# A nanobody interface on a Muribaculaceae caspase family protein

## The target surface

The binder covers a surface made of a short strand, the loops around it and one helical position on a caspase family protein from Muribaculaceae. This patch combines nonpolar side chains, acidic groups and backbone atoms available for hydrogen bonding.

Target sequence: MSDTFALIIGNNSYFEPFNLNNAIFDAQAIKNVFVNLGYDVVEYYDVDIAHIVEVLRVIKEKIKNYKHFILYYAGHGMECRGINYLPAIDCQLQFADEYSLSHQSIGLNEIMKILNENTEM

Starting nanobody sequence: QVQLQESGGGLVQPGGSLRLSCAASGTIVEDNNVGWYRQAPGKERELVASINSNGVKNYAESVEGRFTISRDNVKNTLYLQMNSLKPEDTAMYYCRDQDNESWGQGTQVTVSS

Co-folded model of the target and the binder:
Amino acid sequence: MSDTFALIIGNNSYFEPFNLNNAIFDAQAIKNVFVNLGYDVVEYYDVDIAHIVEVLRVIKEKIKNYKHFILYYAGHGMECRGINYLPAIDCQLQFADEYSLSHQSIGLNEIMKILNENTEM
Amino acid sequence: QVQLQESGGGLVQPGGSLRLSCAASGTIVEDNNVGWYRQAPGKERELVASINSNGVKNYAESVEGRFTISRDNVKNTLYLQMNSLKPEDTAMYYCRDQDNESWGQGTQVTVSS
């Protein structure tokens, strides 16, 4: 059993004009590399707002059982006032602001909080 | 009439830095979705970085962590700070106001050893 858990996210299907063509393909290629390295891999494609909480819960549960965590993300990354967000495919990116991003994205700060809580417990 | 004037391009060695400027008139940079695009010879013009009216920034994956978009709302000017430049960054760089569908004339960036 691997000491490493890898989470793979690839998002293409954002609202126009933000749709992407290759993010899922790139994520799948990296997933195959990690599987061949023997990592325990969980993959999500075209993550929407309704499923953000599930992704975060999976991270929280999985990191308890592994020494190392890797996140691979292919998709739009947004930054506002120093905060990095990984927006869901149904985030309104054209008119995004700090409040909509915090509710419609996976925040990198949220992932880091989960990691810190588990290393300090 | 919208006018966008780029400057700051040049020849630089790999690993070097440049800062591009785009002075705007006839439009307000703060109110619009504005950004930088680039076009290398034989390639299509591609988005490099953008900033919307709410201050939300988006970067192409190829420049993430190396380039920074910003604006000076007093000077009505858009900037692109380019660090850790690579030969692949060689291109003509254009300022764009997406809401007015306006382009600048471009400024050449050449990264060569």

Residues are numbered sequentially along each chain, without an antibody numbering scheme. Every structure, gain, loss and unchanged result described here is computed rather than measured.

The starting binder engages mainly through its second complementarity-determining region, CDR2. Its Asn52 and Asn54 hydrogen-bond to a target loop, Val56 and Asn58 rest against target Met78, and Lys57 pairs its backbone with that of target Glu79. Each candidate carries one or more replacements, chosen by a script, and is compared with the template, meaning the best design so far.

## The CDR2 segment along the target strand

Candidate 1 carries V56T and ranks worse than the template. Binder Val56 sits among target Met78, Cys80, Ala96, Asp97 and Leu101, a mostly nonpolar pocket. Threonine has a similar shape but exchanges a methyl group for a hydroxyl, which may be costly to bury in this template. The variant cannot be placed reliably, so its contacts are unknown.

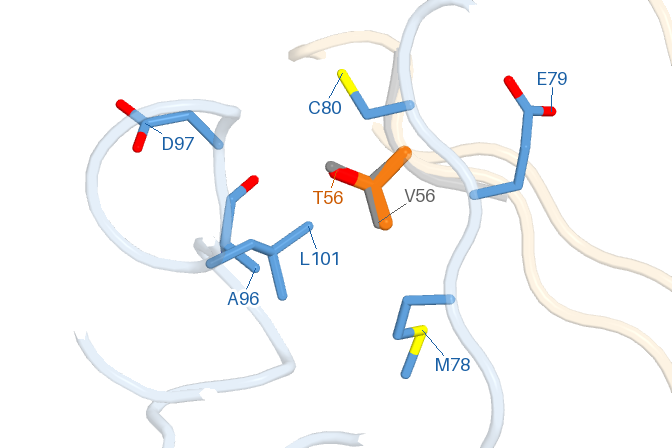
V56T is overlaid on the earlier pose near target Met78, Cys80 and Ala96, with the old side chain gray, the new one orange and target residues blue. Dashes in these pictures mark polar contacts in a single prediction; the discussion ignores those that don't recur across predictions.

Candidate 2 combines N58W and Y59A, for a predicted gain. Binder Asn58 contacts only target Met78, whereas Trp58 lies against both Met78 and His76 and hydrogen-bonds to the latter. Binder Tyr59 merely grazes target Gly77, and Ala59 makes no lasting contact. The broader reach of the indole ring plausibly explains the gain, although the two replacements are not separated. Both enter the template.

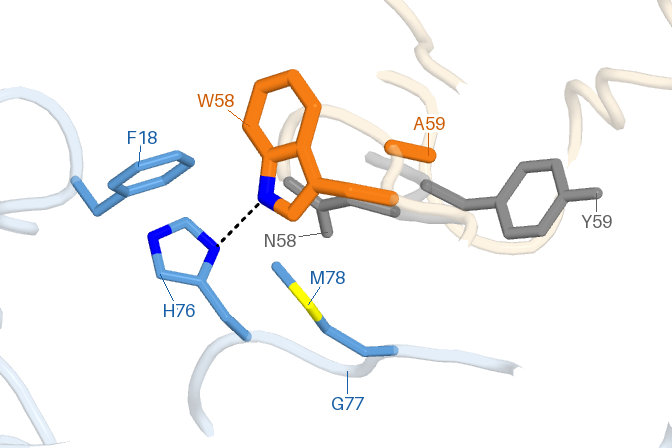
N58W and Y59A are shown beside target Phe18, His76, Gly77 and Met78.

Candidate 3 applies V56T to this new template and scores far below it. The contacts of binder Val56 with the pocket around target Met78 and Cys80 again give way to an uncertain placement. The changes at binder positions 58 and 59 evidently do not suffice to accommodate threonine, and valine stays.

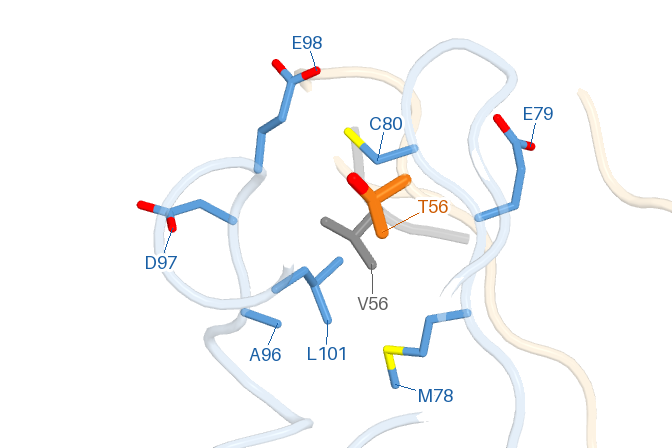
V56T is superimposed on the earlier pose among target Met78, Cys80, Ala96, Asp97 and Leu101.

With N52H, G55P and W58D, candidate 4 shows a large predicted loss. In the template, binder Asn52 bonds to the backbone of target Ala96, Gly55 skirts target Glu79 and Cys80, and Trp58 covers target His76 and Met78. Histidine could disturb the hydrogen bond, proline restricts the backbone, and aspartate offers little nonpolar surface. No dependable complex emerges, and the loss cannot be assigned to one replacement.

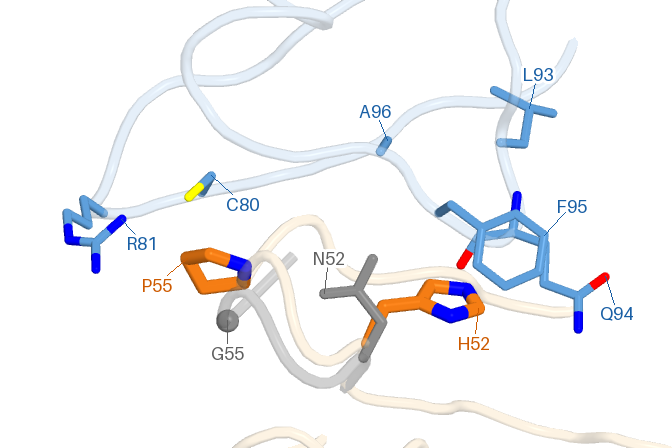
G55P and N52H are laid onto the earlier pose near target Cys80, Arg81, Gln94 and Ala96.

Candidate 5 pairs G55D with V56I and is predicted to be deleterious. Binder Gly55 lies at the margin of target Glu79 and Cys80, while Val56 occupies the adjoining pocket. Aspartate adds charge and isoleucine adds bulk, which might crowd the pocket, but the modelled arrangement is too uncertain to show this.

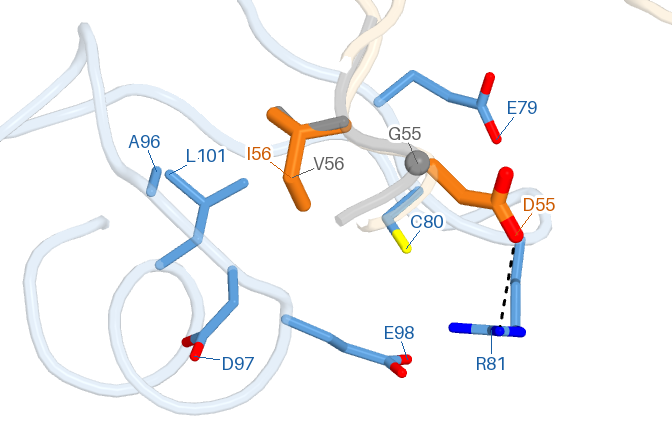
V56I and G55D appear with target Glu79, Cys80, Arg81, Ala96 and Leu101.

Candidate 6 introduces G55D, K57R and W58L, and ranks better. Binder Asp55 lightly brushes target Glu79, Cys80 and Arg81. Binder Arg57 retains the backbone hydrogen bond and the salt bridge that Lys57 makes with target Glu79 in the template, though with less packing. Binder Leu58 gives up the hydrogen bond to target His76 but contacts Phe18 as well as His76 and Met78. This wider nonpolar contact may contribute, although the gain belongs to the combination. All three replacements are carried forward.

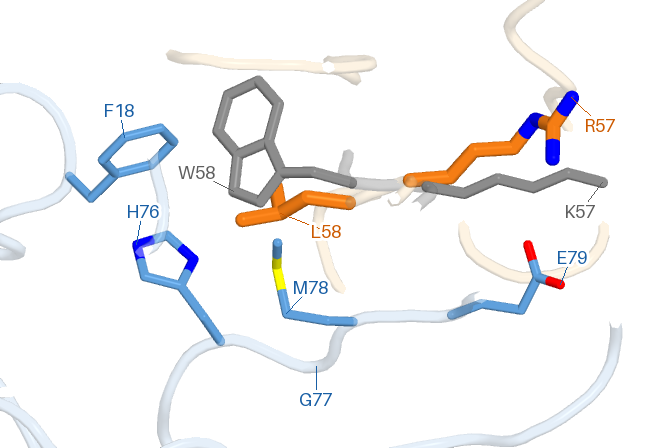
W58L and K57R are shown against target Phe18, His76, Met78 and Glu79.

## Polar contacts with target Glu79 and the Gln94 to Asp97 loop

Candidate 7, bearing N54E, R57S and Q98L, scores below the template. Binder Glu54 loses the hydrogen bonds from Asn54 to the backbone of target Phe95 and Ala96, and places a negative charge beside target Asp97. Binder Ser57 keeps the backbone pairing with target Glu79 but cannot form the salt bridge. In CDR3, Leu98 makes only glancing contact with target Pro17, Phe18 and Gln94, while framework Leu47 comes to rest on Phe18. The lost polar interactions probably outweigh these additions.

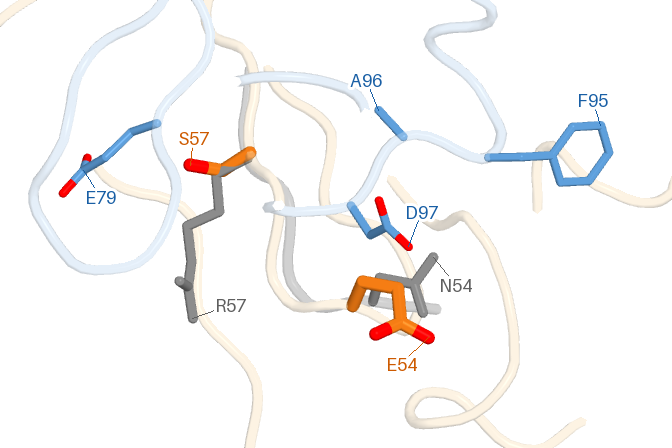
N54E and R57S are drawn with target Glu79, Phe95, Ala96 and Asp97.

The single replacement D99Q in candidate 8 is predicted to be neutral. Binder Asp99, in CDR3, hydrogen-bonds to target Gln94, whereas Gln99 has no persistent partner on the target. That bond therefore seems to contribute little, perhaps because water can satisfy the same groups. The template keeps Asp99.

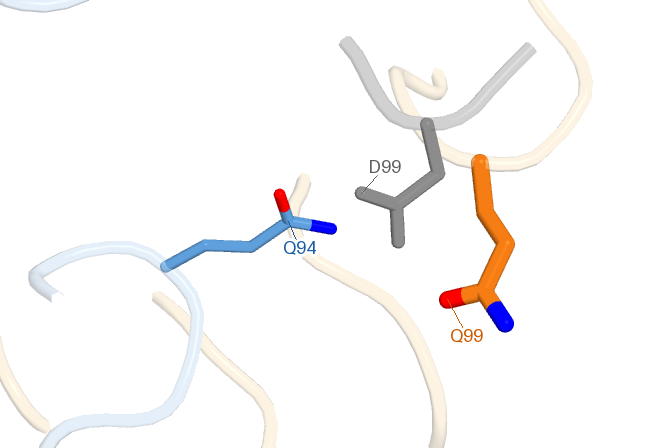
D99Q is shown next to target Gln94.

In candidate 9, N54K and R57K give a predicted loss. Binder Lys54 stays against target Asp97 but lacks the bonds that Asn54 makes to the Phe95 and Ala96 backbone, and its positive charge yields no salt bridge. Binder Lys57 preserves only the backbone bond to target Glu79. Since lysine does form the salt bridge in an earlier template, its absence here probably reflects the surrounding sequence.

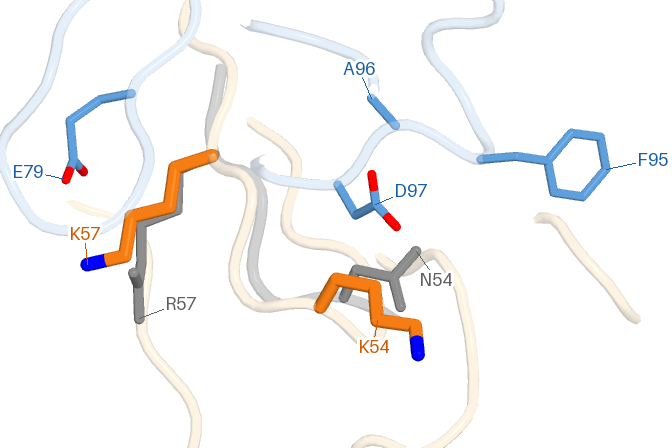
N54K and R57K appear beside target Glu79, Phe95, Ala96 and Asp97.

## The nonpolar surface around target Met78

Candidate 10 makes the replacement L58W and ranks about level with the template. Binder Trp58 recovers the hydrogen bond to target His76 and still covers His76 and Met78, but lacks leucine's contact with Phe18. The two sets of interactions appear comparable, which suggests that leucine alone does not account for the gain in candidate 6. Leu58 remains.

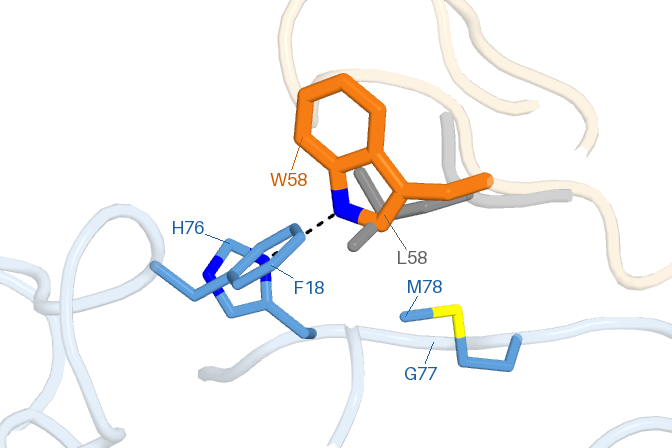
L58W is shown with target Phe18, His76, Gly77 and Met78.

V56I alone, in candidate 11, is predicted to be deleterious. Binder Ile56 meets the same target residues as valine: Met78, Cys80, Ala96, Asp97 and Leu101. The contacts thus do not explain the loss, though the pocket may have little room for an extra carbon.

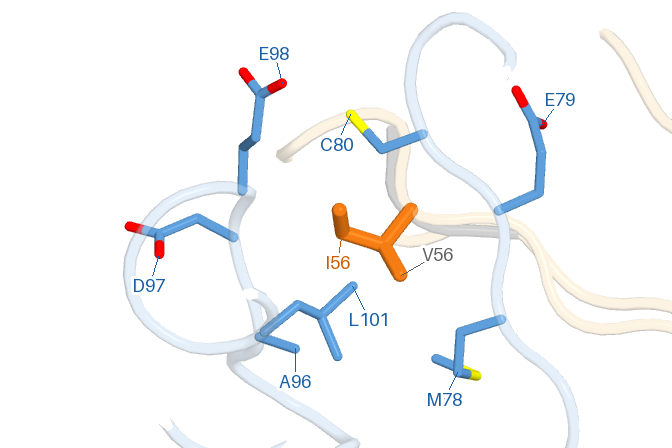
V56I is drawn among target Met78, Cys80, Ala96, Asp97 and Leu101.

Candidate 12 contains D55P and V56G and ranks far worse. Glycine removes the side chain that binder Val56 sets between target Met78, Cys80 and Ala96. Binder Asp55 has only marginal contacts, so any harm from proline would more likely arise through the shape of the CDR2 backbone. The variant has no credible placement from which to distinguish these effects.

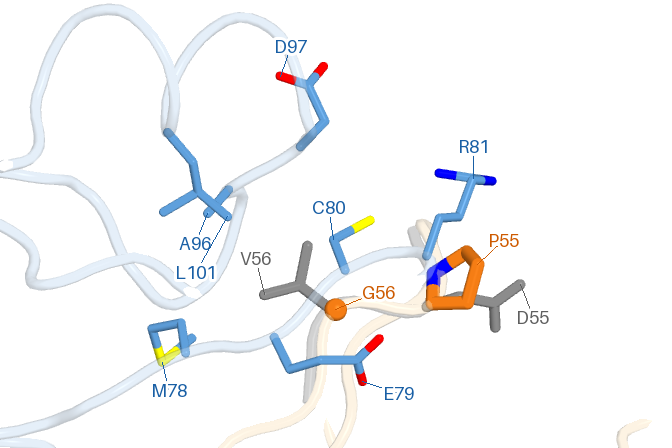
V56G and D55P are overlaid on the earlier pose near target Met78, Cys80, Arg81 and Ala96.

Candidate 13 brings together V56T, R57E and L58F, with a large predicted loss. In the template, binder Val56 fills the pocket, Arg57 pairs with target Glu79, and Leu58 spans target Phe18, His76 and Met78. Glutamate at position 57 would turn a salt bridge into an encounter between like charges. Repulsion is a reasonable suspect, but the complex is unresolved and both neighbours change too.

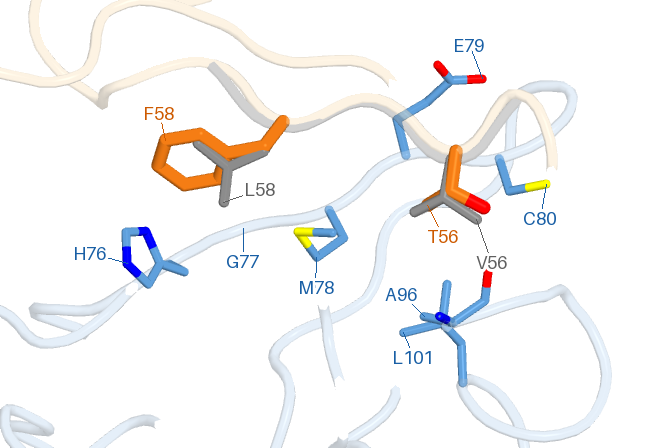
V56T and L58F are superimposed on the earlier pose beside target His76, Met78, Glu79 and Cys80.

## CDR3, CDR1 and the pocket beside target Ala96

Candidate 14 combines V56T with Q98I and scores above the template. Binder Thr56 keeps contact with target Met78, Cys80 and Ala96, loses Asp97 and Leu101, and adds a hydrogen bond to the Ala96 backbone. Where binder Gln98 only skims target Pro17 and Phe18, Ile98 sits against Pro17, and framework Leu47 gains contact with Phe18.

The added nonpolar contacts may support a pose in which the threonine hydroxyl finds a partner. However, Q98I is not tested alone, and this template also differs from those of candidates 1 and 3 at positions 55, 57 and 58. Both replacements are retained.

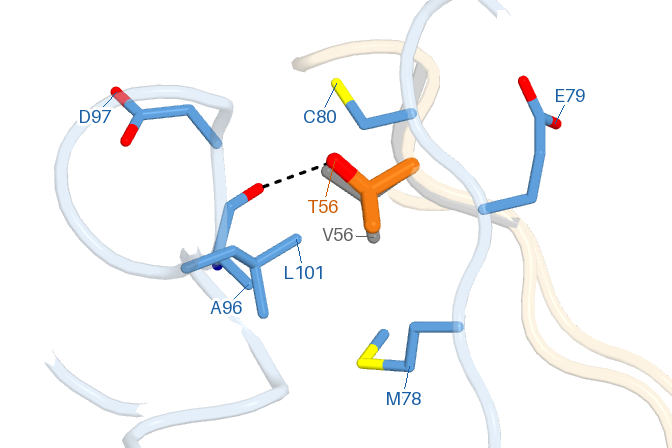
V56T is shown with target Met78, Cys80, Ala96, Asp97 and Leu101.

In candidate 15, the CDR1 replacement N33A is predicted to be beneficial. Binder Asn33 lies against target Gln94, which Ala33 scarcely reaches, and binder Ile98 now contacts Gln94 instead. Shortening the side chain may let CDR3 settle against the target loop, or may spare the cost of partly burying an amide. Ala33 joins the template.

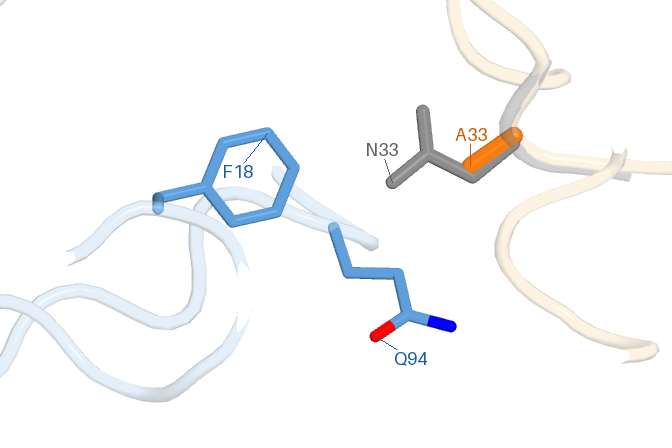
N33A appears alongside target Phe18 and Gln94.

Candidate 16, with N54A and T56S, ranks better. Binder Ala54 stays against target Asp97 but loses the remaining Asn54 hydrogen bond, to the Phe95 backbone. Binder Ser56 no longer presses against target Ala96, yet keeps the bond to its backbone and the contacts with Met78 and Cys80. Binder Ala33 now meets target Gln94 more fully. Smaller side chains may permit a closer fit that offsets the lost bond, although neither replacement is isolated. Both are carried forward.

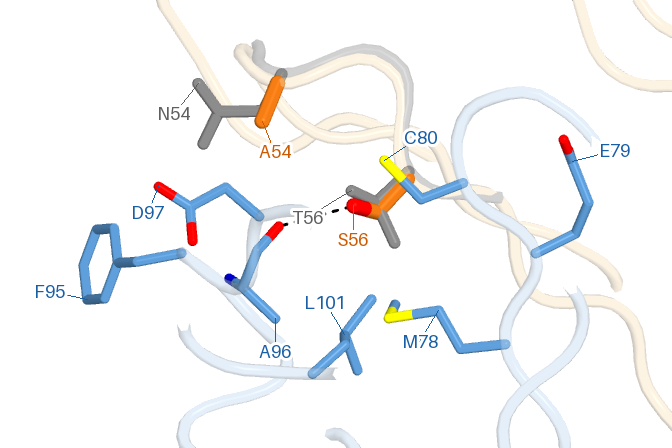
T56S and N54A are drawn beside target Met78, Cys80, Phe95, Ala96 and Asp97.

Candidate 17 carries D55Q and S56K and scores far below the template. Binder Asp55 is only in slight contact with target Glu79 and Cys80, whereas Ser56 sits in the pocket and bonds to the target Ala96 backbone. A long, charged lysine probably fits this space poorly. The variant has no trustworthy pose, however, and a contribution from Gln55 cannot be excluded.

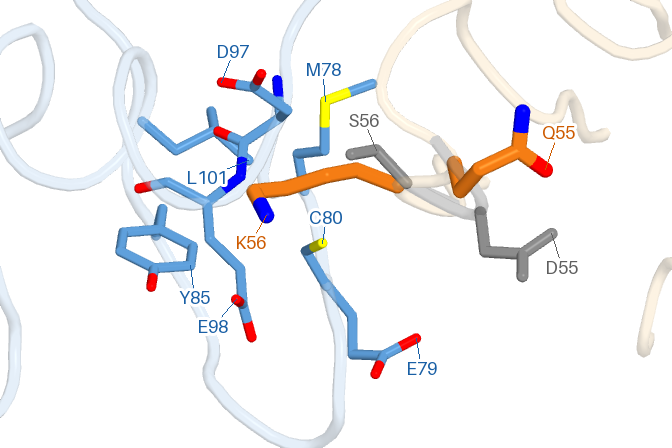
S56K and D55Q are laid onto the earlier pose near target Met78, Glu79, Cys80, Tyr85 and Asp97.

## The complete interface

The best design overall is candidate 16, which ranks far better than the starting nanobody and has a confidently predicted interface. It differs from the start by N33A, N54A, G55D, V56S, K57R, N58L, Y59A and Q98I.

Final nanobody sequence: QVQLQESGGGLVQPGGSLRLSCAASGTIVEDNAVGWYRQAPGKERELVASINSADSRLAAESVEGRFTISRDNVKNTLYLQMNSLKPEDTAMYYCRDIDNESWGQGTQVTVSS

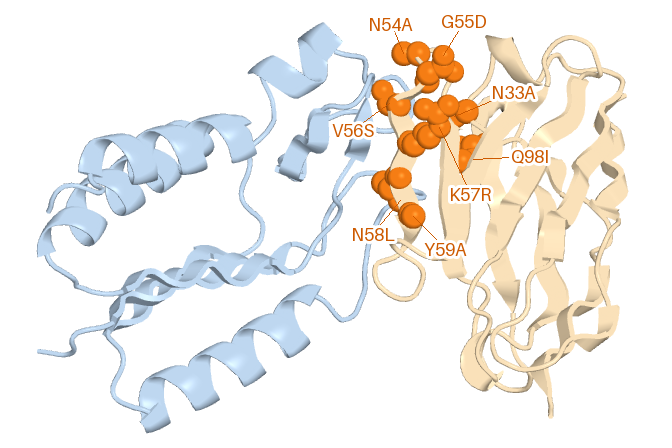
The whole final complex is shown with the target pale blue, the binder pale orange and the side chains that differ from the start as orange spheres.

The predictions favor an interface carried by CDR2, with a compact residue at binder position 56 against target Met78 and Cys80. Valine is preferred to threonine in the early templates, while threonine and then serine, each bonded to the target Ala96 backbone, feature in later gains with accompanying replacements. At binder position 57, the favored designs have a positive side chain and a backbone pairing with target Glu79. Position 58 accepts leucine or tryptophan over target His76 and Met78. Binder Asn52, never replaced alone, bonds to the backbone of target Leu93, Gln94 and Ala96 in the final model.

Around this core, the predictions favor alanine at binder position 33 and, in combination, alanine at 54 and isoleucine at 98. Binder Ile98 and Leu47 provide nonpolar cover for target Pro17 and Phe18, while the hydrogen bond from binder Asp99 appears dispensable. The clearest replacement to avoid is isoleucine at 56, which ranks worse on its own. Evidence from combined replacements also argues against lysine or glycine at 56, proline at 55, long charged side chains at 54, and acidic residues at 57 or 58.